User: How can a small helical binder grip a surface where exposed leucines and valines lie among charged side chains? It has to cover the greasy parts without burying an unpaired charge. The target is a hemerythrin domain-containing protein from Gudongella oleilytica.

Target: MNINEVIKDIAENHHGYLKQEMPVIKEMANKILKVHYKDCHEELIKVHRAYGKVENELELQLVKKQLVVLPLIREYNKNGDRALLDEIRLAVEDVEKDNDILLEAFDELRSATNNYTMPPSGCQTYNTTYRKMEKLEEESKAYLELERKMYKEIL

Starting minibinder: MSRREREERRRKLRKLPEIIEKAKPRGDVKEVIEFLAFFGLLGIAEAVKRAKASGRSDKEIFEYALELLREAIR

The two are predicted to dock like this:
Amino acid sequence: MNINEVIKDIAENHHGYLKQEMPVIKEMANKILKVHYKDCHEELIKVHRAYGKVENELELQLVKKQLVVLPLIREYNKNGDRALLDEIRLAVEDVEKDNDILLEAFDELRSATNNYTMPPSGCQTYNTTYRKMEKLEEESKAYLELERKMYKEIL
Amino acid sequence: MSRREREERRRKLRKLPEIIEKAKPRGDVKEVIEFLAFFGLLGIAEAVKRAKASGRSDKEIFEYALELLREAIR
Repeated sequence: MNINEVIKDIAENHHGYLKQEMPVIKEMANKILKVHYKDCHEELIKVHRAYGKVENELELQLVKKQLVVLPLIREYNKNGDRALLDEIRLAVEDVEKDNDILLEAFDELRSATNNYTMPPSGCQTYNTTYRKMEKLEEESKAYLELERKMYKEIL
Repeated sequence: MSRREREERRRKLRKLPEIIEKAKPRGDVKEVIEFLAFFGLLGIAEAVKRAKASGRSDKEIFEYALELLREAIR
């Protein structure tokens, strides 16, 4: 794989997507809970809680990857300094130690939303919220796998 | 914001100083400013942005961001 192109894709496309979409999804989750409270509060309270867990874990991983992991890998690609490999390994371990927590939060979100299936009383905003949450899960898992392959090639 | 949400936000913010400390040797000051704003620390983000514009070194700007962040979390 071309490591520099993968780093660019992660930093520019994936992290850009996360920064833009996570606040939008949070606002939409708040809105549908308020608007559909009478009919759907039991489901939407669980959805809002699960999304909060997802958001928290993604934000922590995002800041660690963008500020620590990716700069280390960029420097290693520039100079081939094998002393950086130990720093990269430790930084990657620190990020990946919480992957199970993130995946469990996504499982909770998928369960709370009934596999991202809007109830009959939902509206277009409700449906869009679930479509965005499903895309967030799919994109996040795809990039975790891409990152795992990149780390294995470097380390 | 619920008690649980406030506690989760506080836990998250308490991790930022150690992450920014690890970023200091190679990190991009512009990205630090963006993350401070992203986490809702708008006053700190603006102060760090002004410090960058004043021509301070990246090291001085990281240390300033850490000082402000640690005070805010205290």

Reply: The starting design offers both kinds of chemistry. Its first two helices cover the target's Leu60, Val63 and Leu67, while its Lys12, Arg26 and Glu34 form salt bridges around them. All structures and binding effects here are computed estimates that only experiments could confirm. Each trial mutates the best binder so far, the parent sequence.

User: What happens with G27D in the loop after helix 1, plus E31R and F38H in helix 2?

Reply: The trial ranks far worse, and no reliable bound arrangement emerges. In the parent sequence, Glu31 hydrogen-bonds to the target's Gln66, and Phe38 rests against its Lys19, Pro23 and Glu59. Reversing a charge or making that ring polar could be costly, but the three mutations cannot be separated.

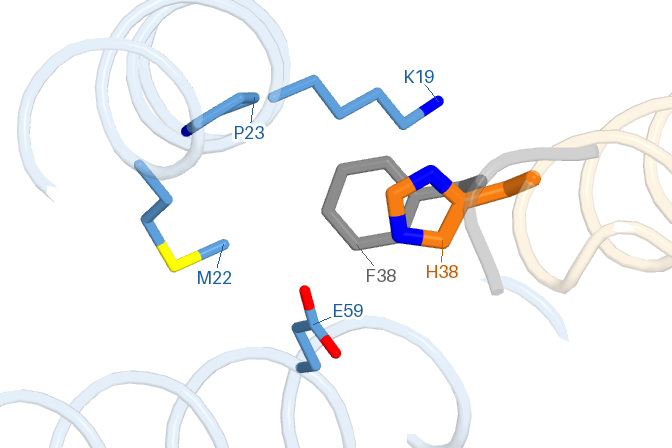
F38H near the target's Lys19, Pro23 and Glu59, with the old side chain gray, the new one orange and target residues blue. Here and below, any dashes link polar atoms that lie close in one sampled model; the discussion ignores those that don't recur across predictions.

User: What about E31Y and F39Y, both in helix 2?

Reply: They are predicted to diminish binding sharply. Tyr31 touches the target's Gln66 without the glutamate's hydrogen bond. Tyr39 keeps the contact with the target's Val63 but loses Glu59, perhaps because its hydroxyl is awkward to accommodate.

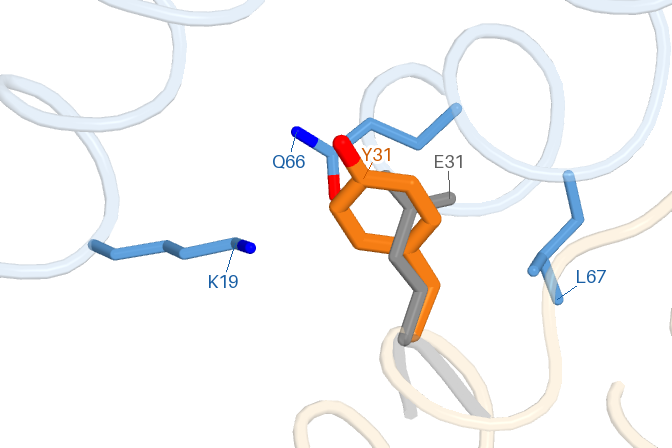
E31Y beside the target's Lys19, Gln66 and Leu67.

User: And E8A in helix 1, with G27R and F35I?

Reply: This comes out far behind in the prediction. Phe35, in helix 2, spans the target's Lys19, Leu62, Val63, Gln66 and Leu67, whereas isoleucine no longer reaches Lys19 or Leu62. Arg27 hydrogen-bonds to the Gln66 backbone but approaches the target's Arg74, which may repel it. Ala8 gives up only a marginal contact.

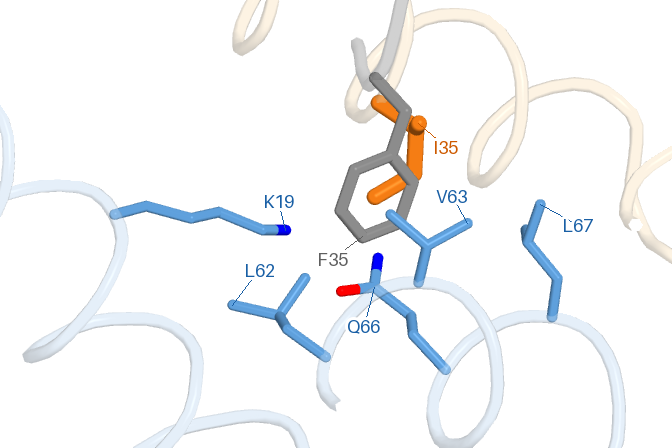
F35I with the target's Leu62, Val63, Gln66 and Leu67.

User: How do K12S, R26D and F38D fare?

Reply: They rank much worse, with no dependable placement of the binder. Lys12 normally pairs with the target's Glu59, and Arg26 with its Glu75 and Glu87. Removing both positive charges while adding aspartates near those glutamates plausibly turns attraction into repulsion.

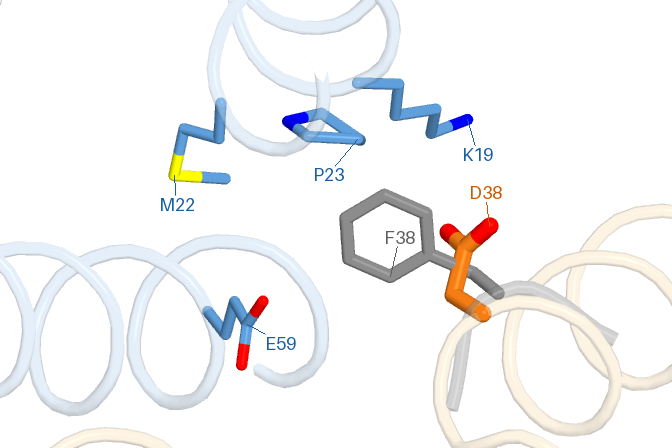
F38D laid onto the earlier design's pose, near the target's Lys19, Pro23 and Glu59.

User: What do I20L in helix 1 and F35L do?

Reply: The pair is expected to reduce affinity greatly. Either side chain at position 20 only grazes the target's Leu67. Leu35 retains Leu67 alone from the phenylalanine's broad footprint, and new hydrogen bonds from the binder's Glu8 and Lys12 to the target's Asn56 apparently do not compensate.

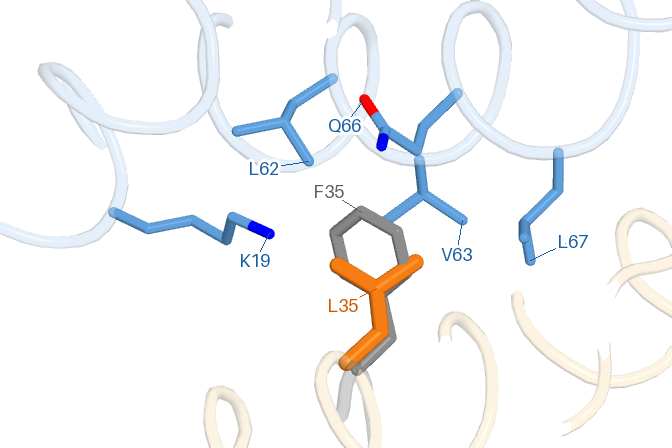
F35L facing the target's Val63, Gln66 and Leu67.

User: Suppose we combine E5G and K12I in helix 1 with E31S and F38Q?

Reply: That ranks worse. Ile12 lies against the target's Asn56 and Leu60 but cannot form a salt bridge, and the binder's Arg9 takes over Glu59. Gln38 also hydrogen-bonds to Glu59, while giving up Lys19 and Pro23. Ser31 loses the bond to Gln66, and Gly5 may loosen the helix.

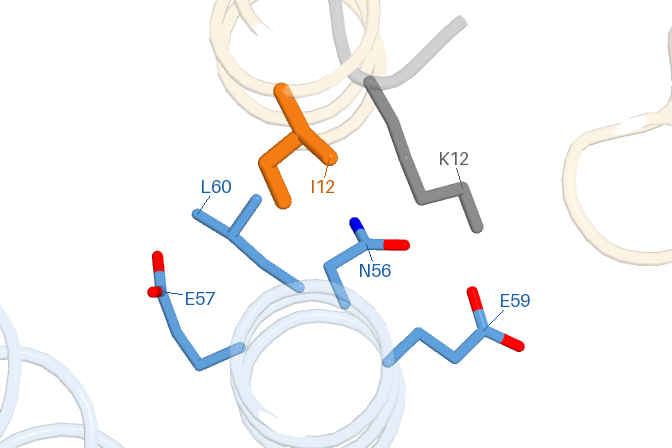
K12I among the target's Asn56, Glu59 and Leu60.

User: What about the conservative pair K12R and F35Y?

Reply: It is computed to be strongly unfavorable. Arg12 keeps the lysine's partners and adds a hydrogen bond to the target's Asn56, while Tyr35 keeps all of the phenylalanine's. The binder's Arg4 now nears the target's Lys53, and the hydroxyl may be costly to bury, but the contacts do not really explain so large a drop.

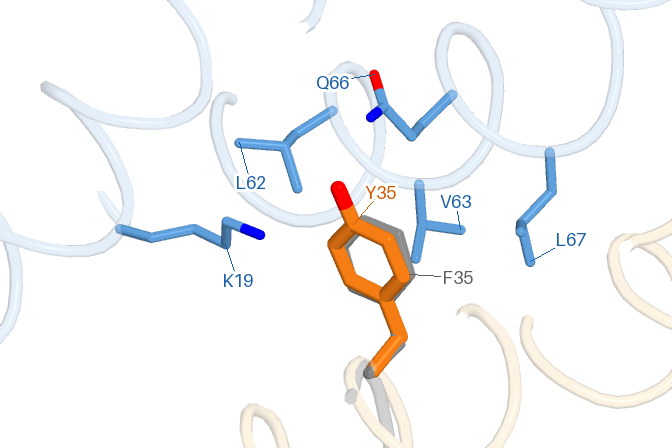
F35Y against the target's Lys19, Leu62, Val63, Gln66 and Leu67.

User: And K12N with I19V in helix 1 and E31H?

Reply: The prediction puts this far behind. Asn12 trades the salt bridge for a hydrogen bond to the target's Asn56 backbone. Val19 holds the target's Val63 and Lys64 and adds Leu67, but His31 lacks the bond to Gln66, and the binder's Phe38 leaves Lys19. No single culprit stands out.

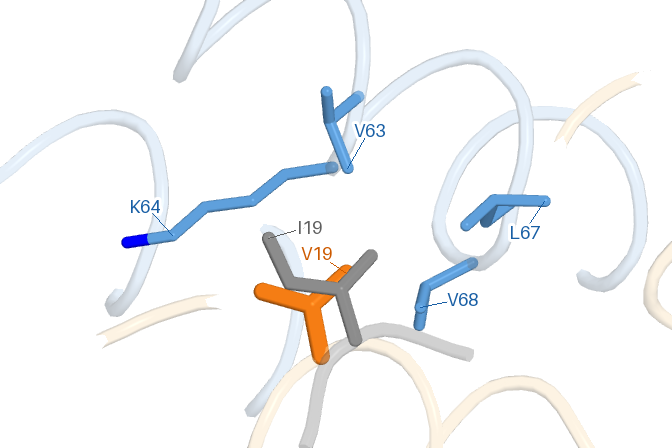
I19V beside the target's Val63, Lys64 and Leu67.

User: What comes of K15R in helix 1, E31L, and A53E in helix 3?

Reply: They are predicted to diminish binding. Arg15 touches the target's Leu60 as lysine does, but sits close to the positive Lys64. Leu31 exchanges the hydrogen bond to Gln66 for a nonpolar contact with Leu67. The binder's position 53 stays clear of the target.

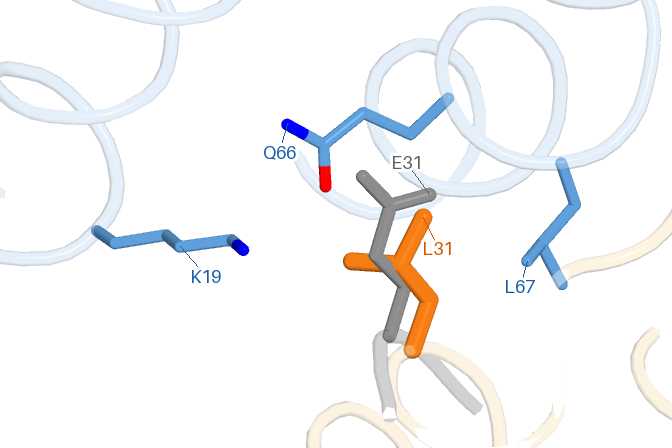
E31L near the target's Gln66 and Leu67.

User: How about I20V with F39Y?

Reply: It ranks far worse. Val20 remains peripheral, and Tyr39 keeps the target's Glu59 and Val63, even adding a hydrogen bond to the Glu59 backbone. The contacts offer no explanation, though both trials containing Tyr39 fare badly, suggesting that its hydroxyl is unwelcome.

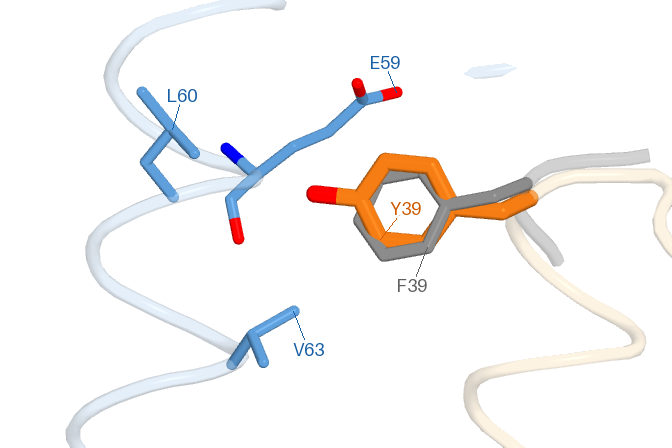
F39Y with the target's Glu59, Leu60 and Val63.

User: What happens with K12G, R26K and F39L?

Reply: A large reduction in affinity is expected. Gly12 has no side chain for the target's Glu59 or Leu60. Lys26 keeps its charge yet loses the salt bridges to Glu75 and Glu87, perhaps lacking arginine's reach. Leu39 misses Val63, and the binder's Glu31 lets go of Gln66.

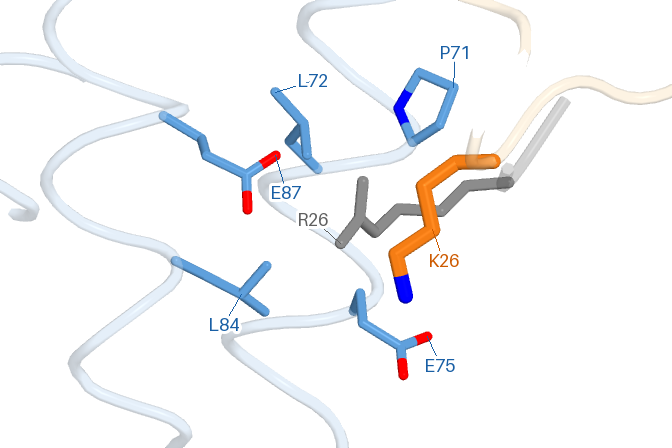
R26K near the target's Leu72, Glu75 and Glu87.

User: And R4K in helix 1, with E31Q, F35M and F38I?

Reply: These are computed to be highly unfavorable. Position 4 still just brushes the target's Arg49. Gln31 shifts from Gln66 to Leu67, Met35 retains only Val63 and Leu67, and Ile38 loses Pro23. Helix 2 covers less of the target, a likely contributor. The starting design remains the parent sequence.

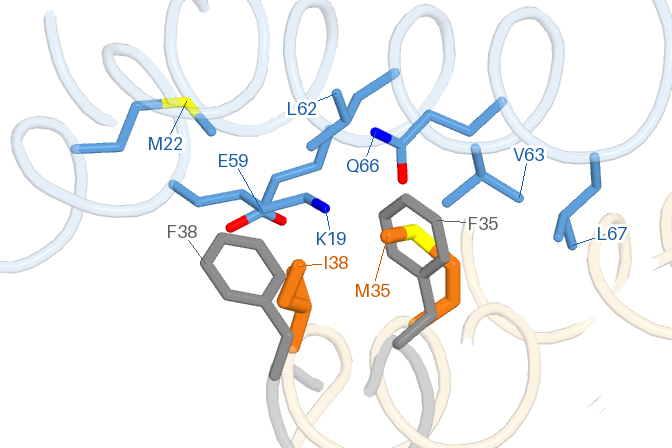
F35M and F38I facing the target's Lys19, Glu59, Val63 and Leu67.

User: What about K12H with K52Y in helix 3?

Reply: This ranks better and becomes the parent sequence. His12 leaves the target's Glu59 to lie against Asn56 and hydrogen-bond to Glu57. The binder's Arg9 pairs with Glu59 and bonds to Asn56, so both acids have partners. Arg9 also reaches Glu59 in losing trials, which makes the Glu57 bond the more distinctive feature. Tyr52 makes no lasting contact, though an indirect effect is possible.

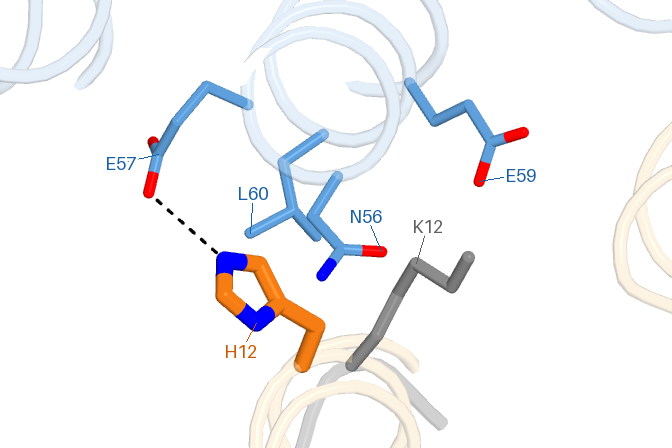
K12H beside the target's Asn56, Glu57 and Glu59.

User: From there, what do E5T, R9A, I19L and E31S do?

Reply: They come out far behind in the prediction. Thr5 loses Glu5's hydrogen bond to the target's His48, Ala9 abandons Asn56 and Glu59, and the binder's His12 switches its bond from Glu57 to Asn56. Leu19 drops Leu60, while Ser31 preserves the bond to Gln66. The unravelled polar network along helix 1 is a plausible cause.

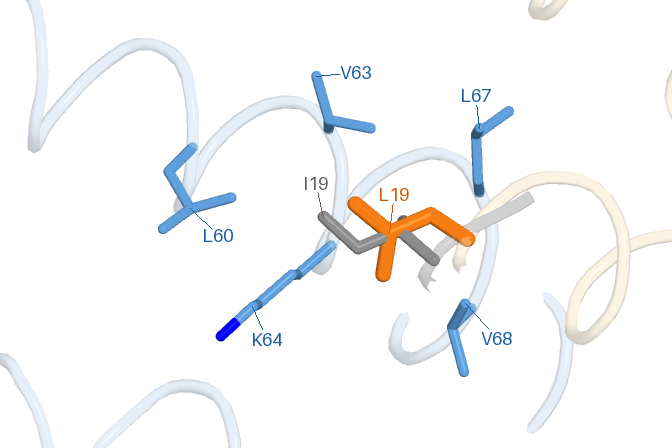
I19L with the target's Leu60, Val63 and Lys64.

User: And E31L, F35L and F39L together?

Reply: They are predicted to boost binding, and all three carry forward. Leu31 trades its predecessor's hydrogen bond for nonpolar contact with the target's Gln66 and Leu67. Leu35 covers Val63, Gln66 and Leu67, though not Lys19 or Leu62, and the binder's Phe38 moves from Pro23 to Leu62. Leu39 keeps Glu59 and Val63. Each mutation appears earlier in a losing trial, so the leucines may fit best as a set, or depend on the changed parent sequence.

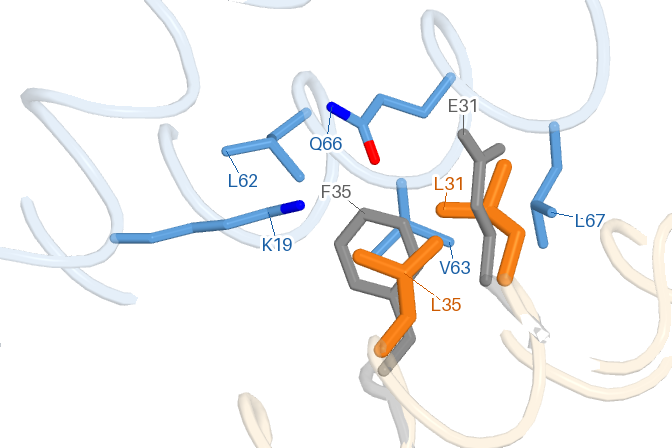
F35L and E31L against the target's Val63, Gln66 and Leu67.

User: What about E5L, E8Y and H12Q, all in helix 1?

Reply: The trial ranks much worse, and the binder sits differently. Leu5 leaves the target's His48 and Arg49 for Leu60 and Val63, where Tyr8 joins it, and Gln12 has no lasting contact. The added hydrophobic residues may compete for the patch that the rest of the binder normally covers.

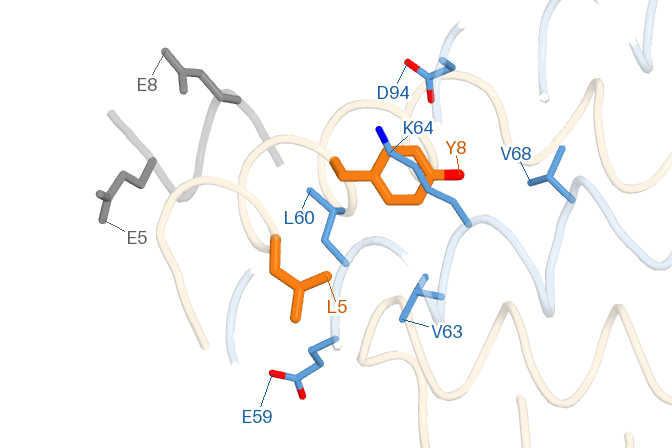
E8Y and E5L near the target's Leu60, Val63 and Lys64, with the old binder laid onto the new pose.

User: How do K15R, V32A, F38W and A53E fare?

Reply: They are expected to enhance affinity and are kept. In helix 2, the larger Trp38 adds the target's Met22 to Lys19, Glu59 and Leu62, while Ala32 still touches Leu67. Arg15 remains near Lys64 but now forms salt bridges with Glu57 and Asp98, which it lacks in its earlier trial. The binder's Glu53 stays off the interface. Trp38 and Arg15 are plausible contributors, but neither is tested alone.

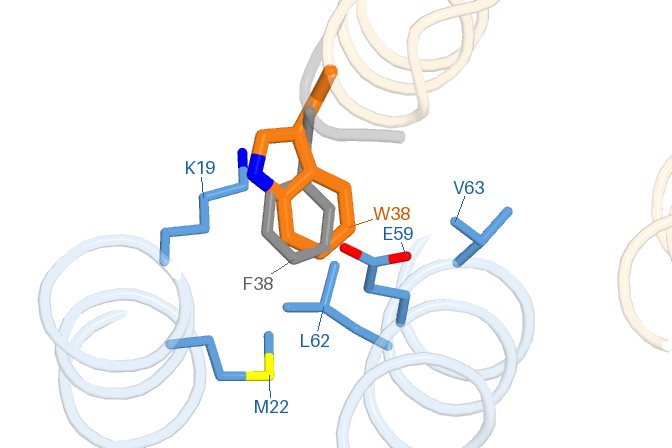
F38W among the target's Lys19, Met22, Glu59 and Leu62.

User: Which design is best overall, and what does this target want?

Reply: That last design, which ranks far better than the start and has a confidently predicted interface.

Final sequence: MSRREREERRRHLRRLPEIIEKAKPRGDVKLAIELLAWLGLLGIAEAVKRAYESGRSDKEIFEYALELLREAIR

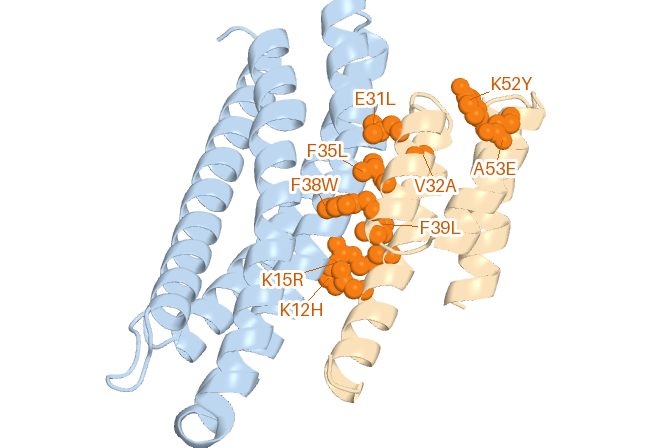
The final complex, with the target pale blue, the binder pale orange and side chains that differ from the start as orange spheres.

The predictions favor a nonpolar center over the target's Leu60, Val63 and Leu67, supplied by the binder's Leu16, Ile19 and Ala23 and by leucines at 31, 35 and 39, taken together. Beside them, position 38 suits a large aromatic ring reaching the target's Met22 and Leu62.

Around that center, they favor matched polar partners: the binder's Glu5 for His48, Arg9 for Asn56 and Glu59, His12 for Glu57, Arg15 for Glu57 and Asp98, and Arg26 for Glu75 and Glu87.

The changes to avoid, judged only from combined mutations, are tyrosine at 35 or 39, small or polar residues at 38, replacing Arg9 or Arg26, and hydrophobic residues at 5 and 8.